User: The target is CDP-4-dehydro-6-deoxyglucose reductase from Piscirickettsiaceae.

Target sequence: MSAAAIRIVKKSFFTDDILRLRLATDLPIEFQAGQYILLGLDSEELKPFSLAIAPDGSGELECHIRKNPASPWMQKLFSKEQGETLYWQGPIDHVSLKAQAMPTIFVAGGTGFALVQSLLEALLKTQPTFPIHVYWGVRQAADLYQHDWMQQLAQQHQNILYTAVVSEPDADWQGETGAVHEKVVEDYPDLTAHRVYLCGPPMMLPLAKHAFITAGLDKQHFIA

Starting minibinder: MSEYKKKIREQLLKNLGKIKVEDYEEFIEDYLKSLAHIEGYDYEEILSFLRKVVKEYLEEKKQ

Computed backbone of the complex, before any changes:
Amino acid sequence: MSAAAIRIVKKSFFTDDILRLRLATDLPIEFQAGQYILLGLDSEELKPFSLAIAPDGSGELECHIRKNPASPWMQKLFSKEQGETLYWQGPIDHVSLKAQAMPTIFVAGGTGFALVQSLLEALLKTQPTFPIHVYWGVRQAADLYQHDWMQQLAQQHQNILYTAVVSEPDADWQGETGAVHEKVVEDYPDLTAHRVYLCGPPMMLPLAKHAFITAGLDKQHFIA
Amino acid sequence: MSEYKKKIREQLLKNLGKIKVEDYEEFIEDYLKSLAHIEGYDYEEILSFLRKVVKEYLEEKKQ
Repeated sequence: MSAAAIRIVKKSFFTDDILRLRLATDLPIEFQAGQYILLGLDSEELKPFSLAIAPDGSGELECHIRKNPASPWMQKLFSKEQGETLYWQGPIDHVSLKAQAMPTIFVAGGTGFALVQSLLEALLKTQPTFPIHVYWGVRQAADLYQHDWMQQLAQQHQNILYTAVVSEPDADWQGETGAVHEKVVEDYPDLTAHRVYLCGPPMMLPLAKHAFITAGLDKQHFIA
Repeated sequence: MSEYKKKIREQLLKNLGKIKVEDYEEFIEDYLKSLAHIEGYDYEEILSFLRKVVKEYLEEKKQ
């Protein structure tokens, strides 16, 4: 299938390095939380990006994209303006929310938070009463580009906890430090009753999976 | 060696010490799955490469 045109309807930056793109076609796009798209500057070279929101009635897509200064492709993407055309394929399945109510942990690394945000937004529409703990690991605190949003969400919902973990903190960071998957098992040495959703850098997946299974997580409840 | 393989090797070698040796095959299969999502990598080529890196690591540990 060839890529179709899609228009940038809103462009903004969470930080100098993290771009927020809202995308639309003439007809509303049908998608589900947990899906991703392939997106490109032309119809030939497409790259995958998680959808960052659950469907909100607008039929628009949203992606959160970290700058890669070593990539000319990425530099060109960041230079695109509102109203300009990109090319896309999708939406494509990656993960989906599981129906069974049980204690749930979301683990995000870096811009893997985009996928976690989409799943969390969709989950919250069901008004869940089971415990939810969101972990977000980043290299530096400035990379917590939705930190305030998560703090407010945890404040608003008695069953939601939020823990940010910074691996290379500066002197101003007062929160948790280290590798996010290690903090999870420190807090939850017994994961036999939990479900875990995880999205982050490639090495994070096998490391976290190994740690969580060692802590008793059922492999069927590791969703990544 | 290509730049992406160099990075993959570096990441794998840095983290293998955290994993039980009996779990290495499953670990690298999980890593391969995560890497294939990012790029259209040749599955057999990258798997062979990961196994080579693990073998190298284990031989260095014997010394």

Model: All structures and outcomes here are computed predictions, with no binding measurements behind them.

User: What happens with E26D and E39L, both in the binder's second helix?

Model: The variant ranks about level with the start, which remains the working design. Binder E26 forms salt bridges with target K209 and K219, while the shorter D26 holds no steady contact. L39 also gives up the slight touch of E39 on target K47. These contacts appear dispensable, unless the substitutions offset each other.

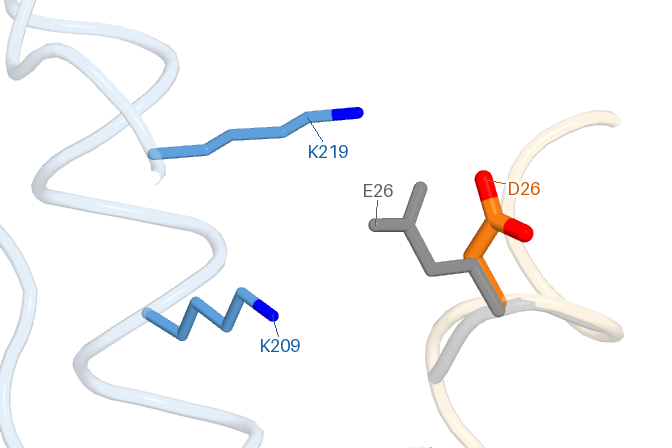
E26D beside target K209 and K219, with the old side chain gray, the new one orange and target residues blue. Each close-up shows one of several predicted models, with close polar atoms joined by dashes; a bond that most other predictions lack is treated as absent in the text.

User: What about K20N, in the loop after the first helix, with D30E in the second helix?

Model: The predicted loss is large, and both are dropped. Binder D30 rests against target P206 and K209, forming a salt bridge with the latter, while K20 only grazes target H210. The variant cannot be placed reliably on the target. Glutamate keeps the charge but may be too long here, although the loop substitution could also be responsible.

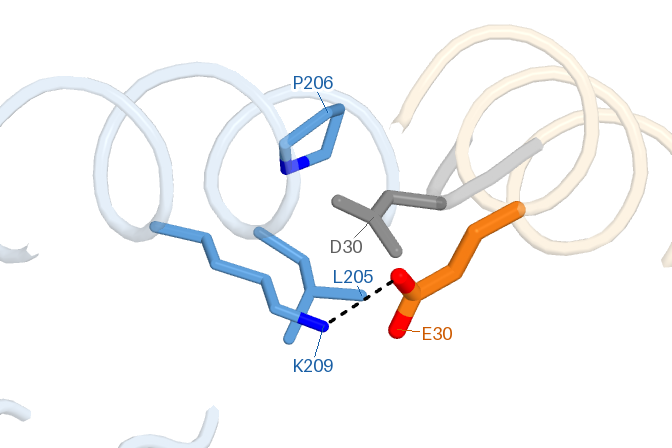
D30E with target L205, P206 and K209.

User: How do D23S and Y31V fare in the second helix?

Model: They rank far lower, so the start stays. Binder D23 hydrogen-bonds to target H210, whereas S23 has no steady partner. The smaller V31 keeps target P202 and P206 but loses the M203 contact of Y31. Elsewhere, binder F27 lets go of target L207, and D30 stops packing against P206 and K209. Binder L12 now reaches target M203, and S34 hydrogen-bonds to the backbone of G200 and P201, suggesting a shifted fit that fails to compensate.

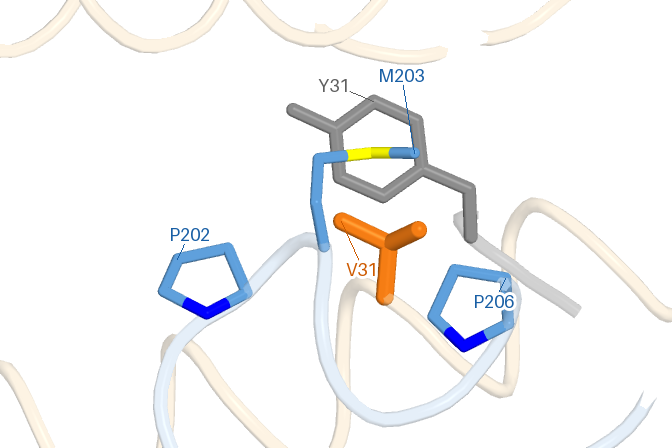
Y31V with target P202, M203 and P206.

User: And I19A in the loop, with I38V in the second helix?

Model: This is a large predicted loss, and neither is kept. Binder I19 lies against target H210, and I38 just brushes target P202. With both shortened, the model finds no dependable binding position. Removing nonpolar bulk beside the histidine ring is a plausible cause, but the two effects cannot be separated.

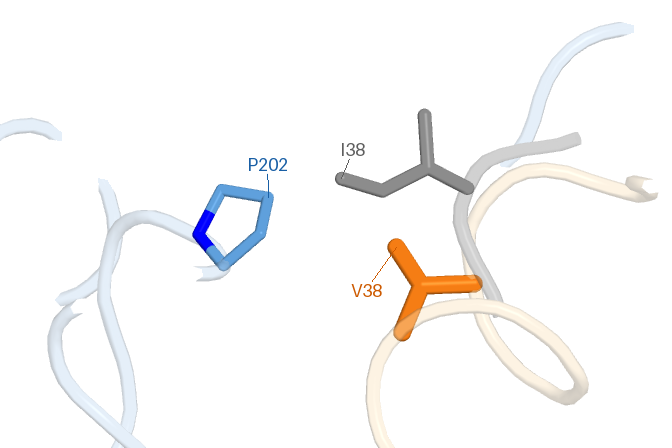
I38V near target P202, with the variant overlaid on the earlier design's pose.

User: What if I19T is paired with F27Y in the second helix?

Model: The pair ranks far below the working design and is set aside. Binder F27 sits on a nonpolar patch formed by target M203, P206 and L207, where tyrosine's hydroxyl might lack a partner. Threonine makes position 19 smaller and more polar beside target H210. Either could explain why the variant's placement becomes uncertain.

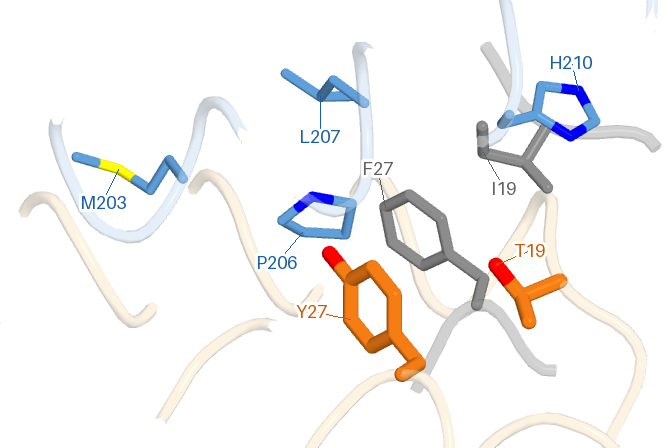
F27Y and I19T with target M203, P206, L207 and H210.

User: What does S34E do alone, further along that helix?

Model: It brings a large predicted loss and is discarded. Binder S34 hydrogen-bonds to the backbone of target P202 and nestles against P202 and L205. With E34, no trustworthy arrangement of the complex emerges. A charged glutamate cannot donate a hydrogen bond to a backbone carbonyl, and its charge is probably costly against this nonpolar surface.

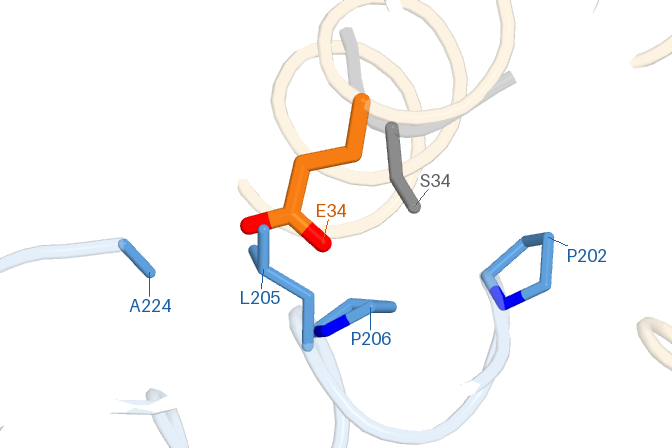
S34E near target P202, L205, P206 and A224, with the variant overlaid on the earlier design's pose.

User: How about S34Q together with E39K?

Model: This variant ranks higher and becomes the working design. Binder Q34 still lies against target P202 and L205, although the serine's backbone hydrogen bond is gone. Position 39 trades a faint contact with target K47 for one with P202. Glutamine is about the size of glutamate, which suggests that charge was the trouble with E34. Reversing the charge at 39 may also help, so neither substitution gets sole credit.

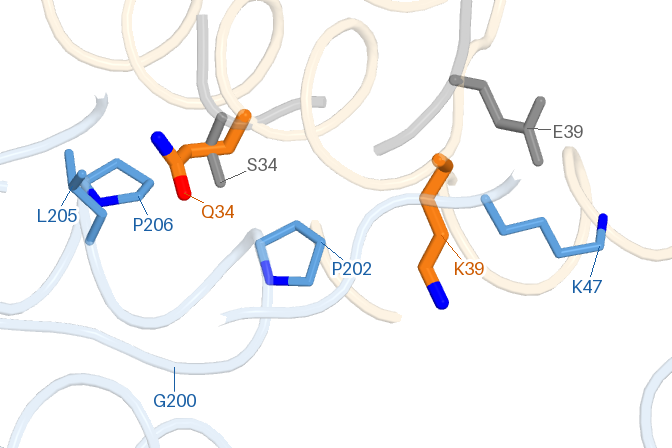
S34Q and E39K with target K47, G200, P202, L205 and P206.

User: From there, what about K18E in the first helix with Q34N?

Model: A large predicted loss follows, so K18 and Q34 stay. Binder K18 lightly touches target E182 and H210, and a glutamate there could repel E182. Asparagine keeps the amide of Q34 on a shorter stem, which may fit poorly against target P202 and L205. Both explanations are tentative, since the variant has no reliable docking position.

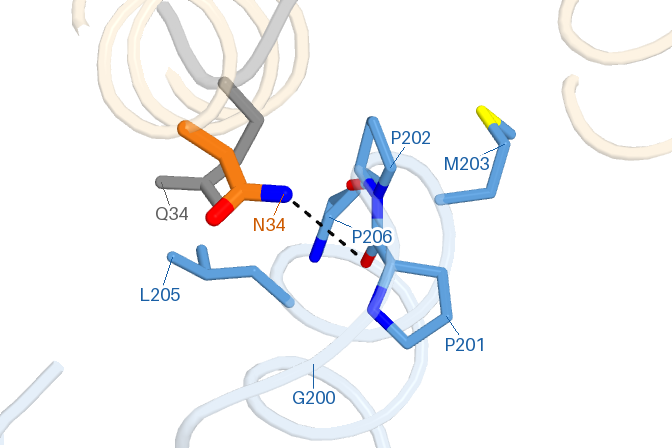
Q34N with target G200, P201, P202, M203, L205 and P206.

User: And K20S with Q34K?

Model: These rank far lower and are not carried forward. Binder K20 has only a marginal contact with target H210, while Q34 sits against target P202 and L205. The model cannot settle on a placement for the variant. Like glutamate, lysine puts a charge beside that nonpolar surface. However, both variants replacing K20 fare badly, so the loop lysine may matter more than its contact suggests.

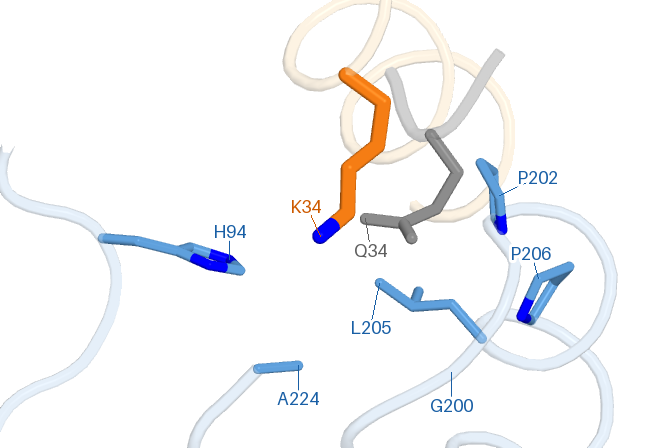
Q34K with target H94, G200, P202, L205, P206 and A224.

User: What does I38Q do by itself?

Model: It gives a predicted gain and joins the working design. Binder I38 by now rests against target P202. Q38 preserves that contact and adds a hydrogen bond to the backbone of G200, in a target loop. The new bond is the likely benefit, since glutamine's carbon stem can lie along the proline while its amide reaches the backbone.

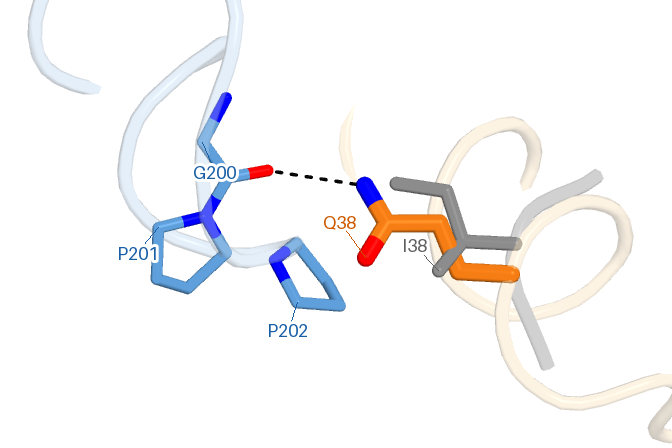
I38Q with target G200, P201 and P202.

User: What about Q11E in the first helix and L32A in the second?

Model: The variant ranks higher, and both substitutions enter the working design. Binder Q11 only skims target M203, whereas E11 settles against it. Position 32 has no steady target contact as either leucine or alanine, and binder Y31 loses its contact with target P206. Closer packing on M203 may help, or A32 may adjust how the binder's helices sit, but the contacts do not establish the cause.

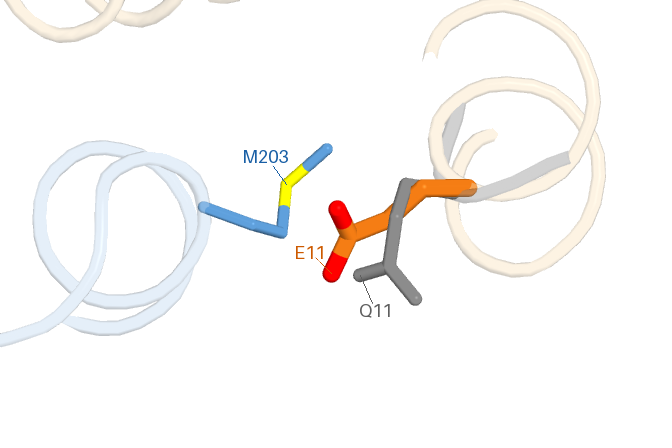
Q11E beside target M203.

User: How does N15D in the first helix do with F27L?

Model: The result is a large predicted loss, and both are rejected. Binder N15 lies against target M203 and L207, and F27 covers those residues along with P206. Aspartate brings a charge to this nonpolar patch, while leucine lacks the broad aromatic face. Either might disrupt the fit, and the variant's position on the target is left unresolved.

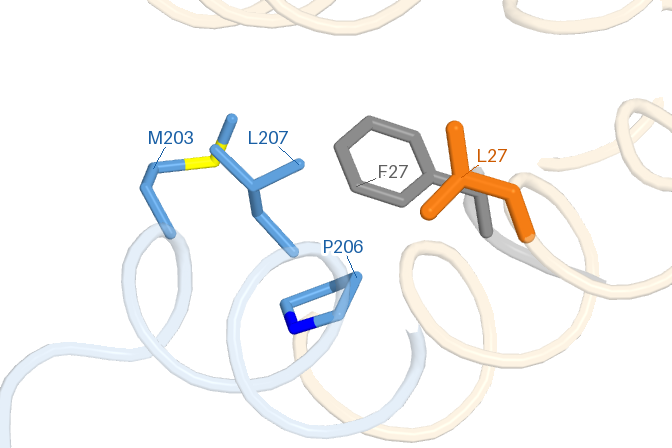
F27L with target M203, P206 and L207.

User: And L35E with Q38M, both in the second helix?

Model: The variant ranks lower, leaving the working design unchanged. Both binder positions still contact target P202, but methionine lacks an amide and the hydrogen bond to the target's G200 backbone disappears. That agrees with the bond being useful, though placing the charged E35 against a proline may also contribute.

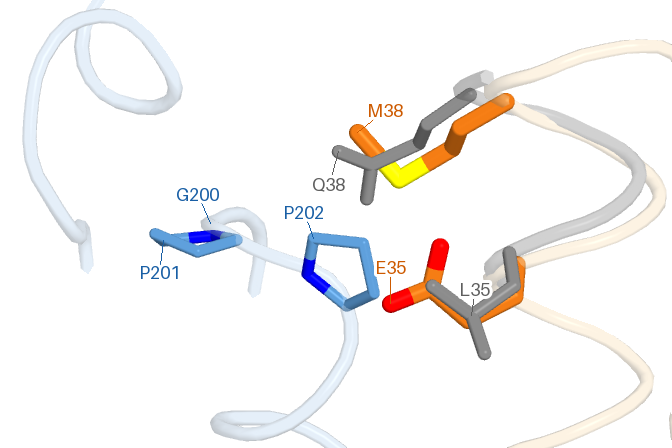
Q38M and L35E with target G200, P201 and P202.

User: What happens with L12Y in the first helix and D30W?

Model: They rank much lower, and neither is adopted. In the working design, binder D30 touches target L205 and P206 and forms a salt bridge with K209. W30 lies against L205 and K209 but loses both P206 and the bridge, while binder Y31 regains P206. Y12 merely grazes target M203, as L12 does. Since E30 also appears in a large loss, position 30 may need a side chain both short and acidic, though neither substitution is tested alone.

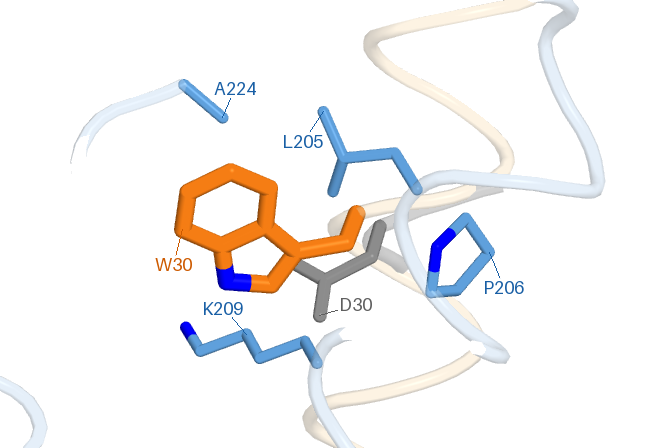
D30W with target L205, P206, K209 and A224.

User: What about I8A in the first helix with H37F in the second?

Model: The ranking hardly moves, so the working design stands. Binder F37 keeps the histidine's contact with target Y36 and extends to P48, both on target strands. Position 8 has no steady target contact before or after. Either ring seems acceptable at 37, and the added contact brings no evident benefit in this pairing.

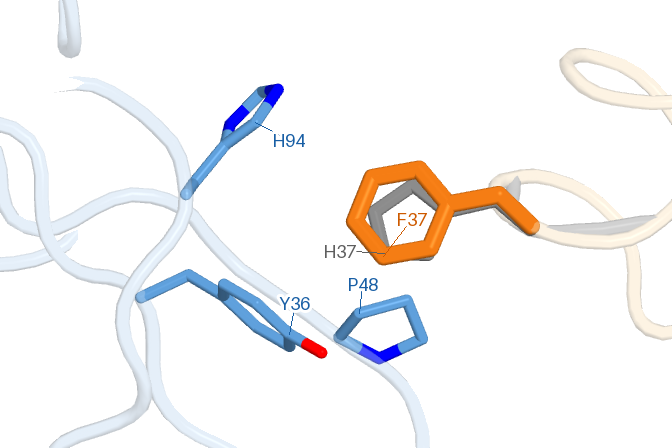
H37F with target Y36, P48 and H94.

User: And E10D in the first helix with K52E in the third?

Model: There is no clear predicted change, and neither is retained. These binder positions make no steady contact with the target in either version, which probably explains why shortening one side chain and reversing the other's charge matter so little.

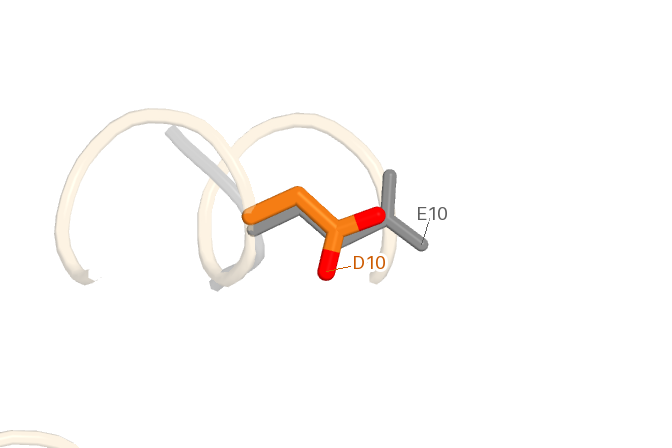
E10D, with no target residue near enough to be drawn.

User: Which design comes out best overall?

Model: The working design carrying Q11E, L32A, S34Q, I38Q and E39K is best. It ranks far above the start, and its interface is predicted with confidence.

Final sequence: MSEYKKKIREELLKNLGKIKVEDYEEFIEDYAKQLAHQKGYDYEEILSFLRKVVKEYLEEKKQ

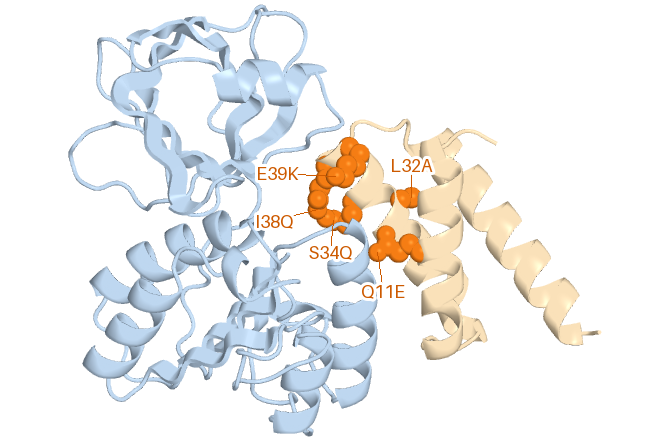
The whole final complex, with the target pale blue, the binder pale orange and side chains that differ from the start shown as orange spheres.

User: What does this target want from a binder?

Model: The predictions favor a helix laid along the nonpolar surface of target P202, M203, L205, P206 and L207. The binder covers it with aromatic F27 and Y31 and aliphatic L35, while N15 and E11 from the first helix add contacts at M203. Position 34 suits an uncharged residue, with glutamine in the best design. Glutamine at 38, which reaches the target's G200 backbone, is the only substitution shown to give a predicted gain alone.

Around that patch, the predictions favor the short, acidic D30 opposite target K209, and nonpolar I19 with hydrogen-bonding D23 at target H210. A ring at binder position 37 meets target Y36, while the salt bridges of binder E26 appear optional.

The clearest thing to avoid is glutamate at 34. Predicted losses also accompany lysine or asparagine there, new charges at 15 or 35, smaller residues at 19 or 31, and replacement of K18, K20, D23, F27 or D30. Those warnings are less certain, because each comes from paired substitutions.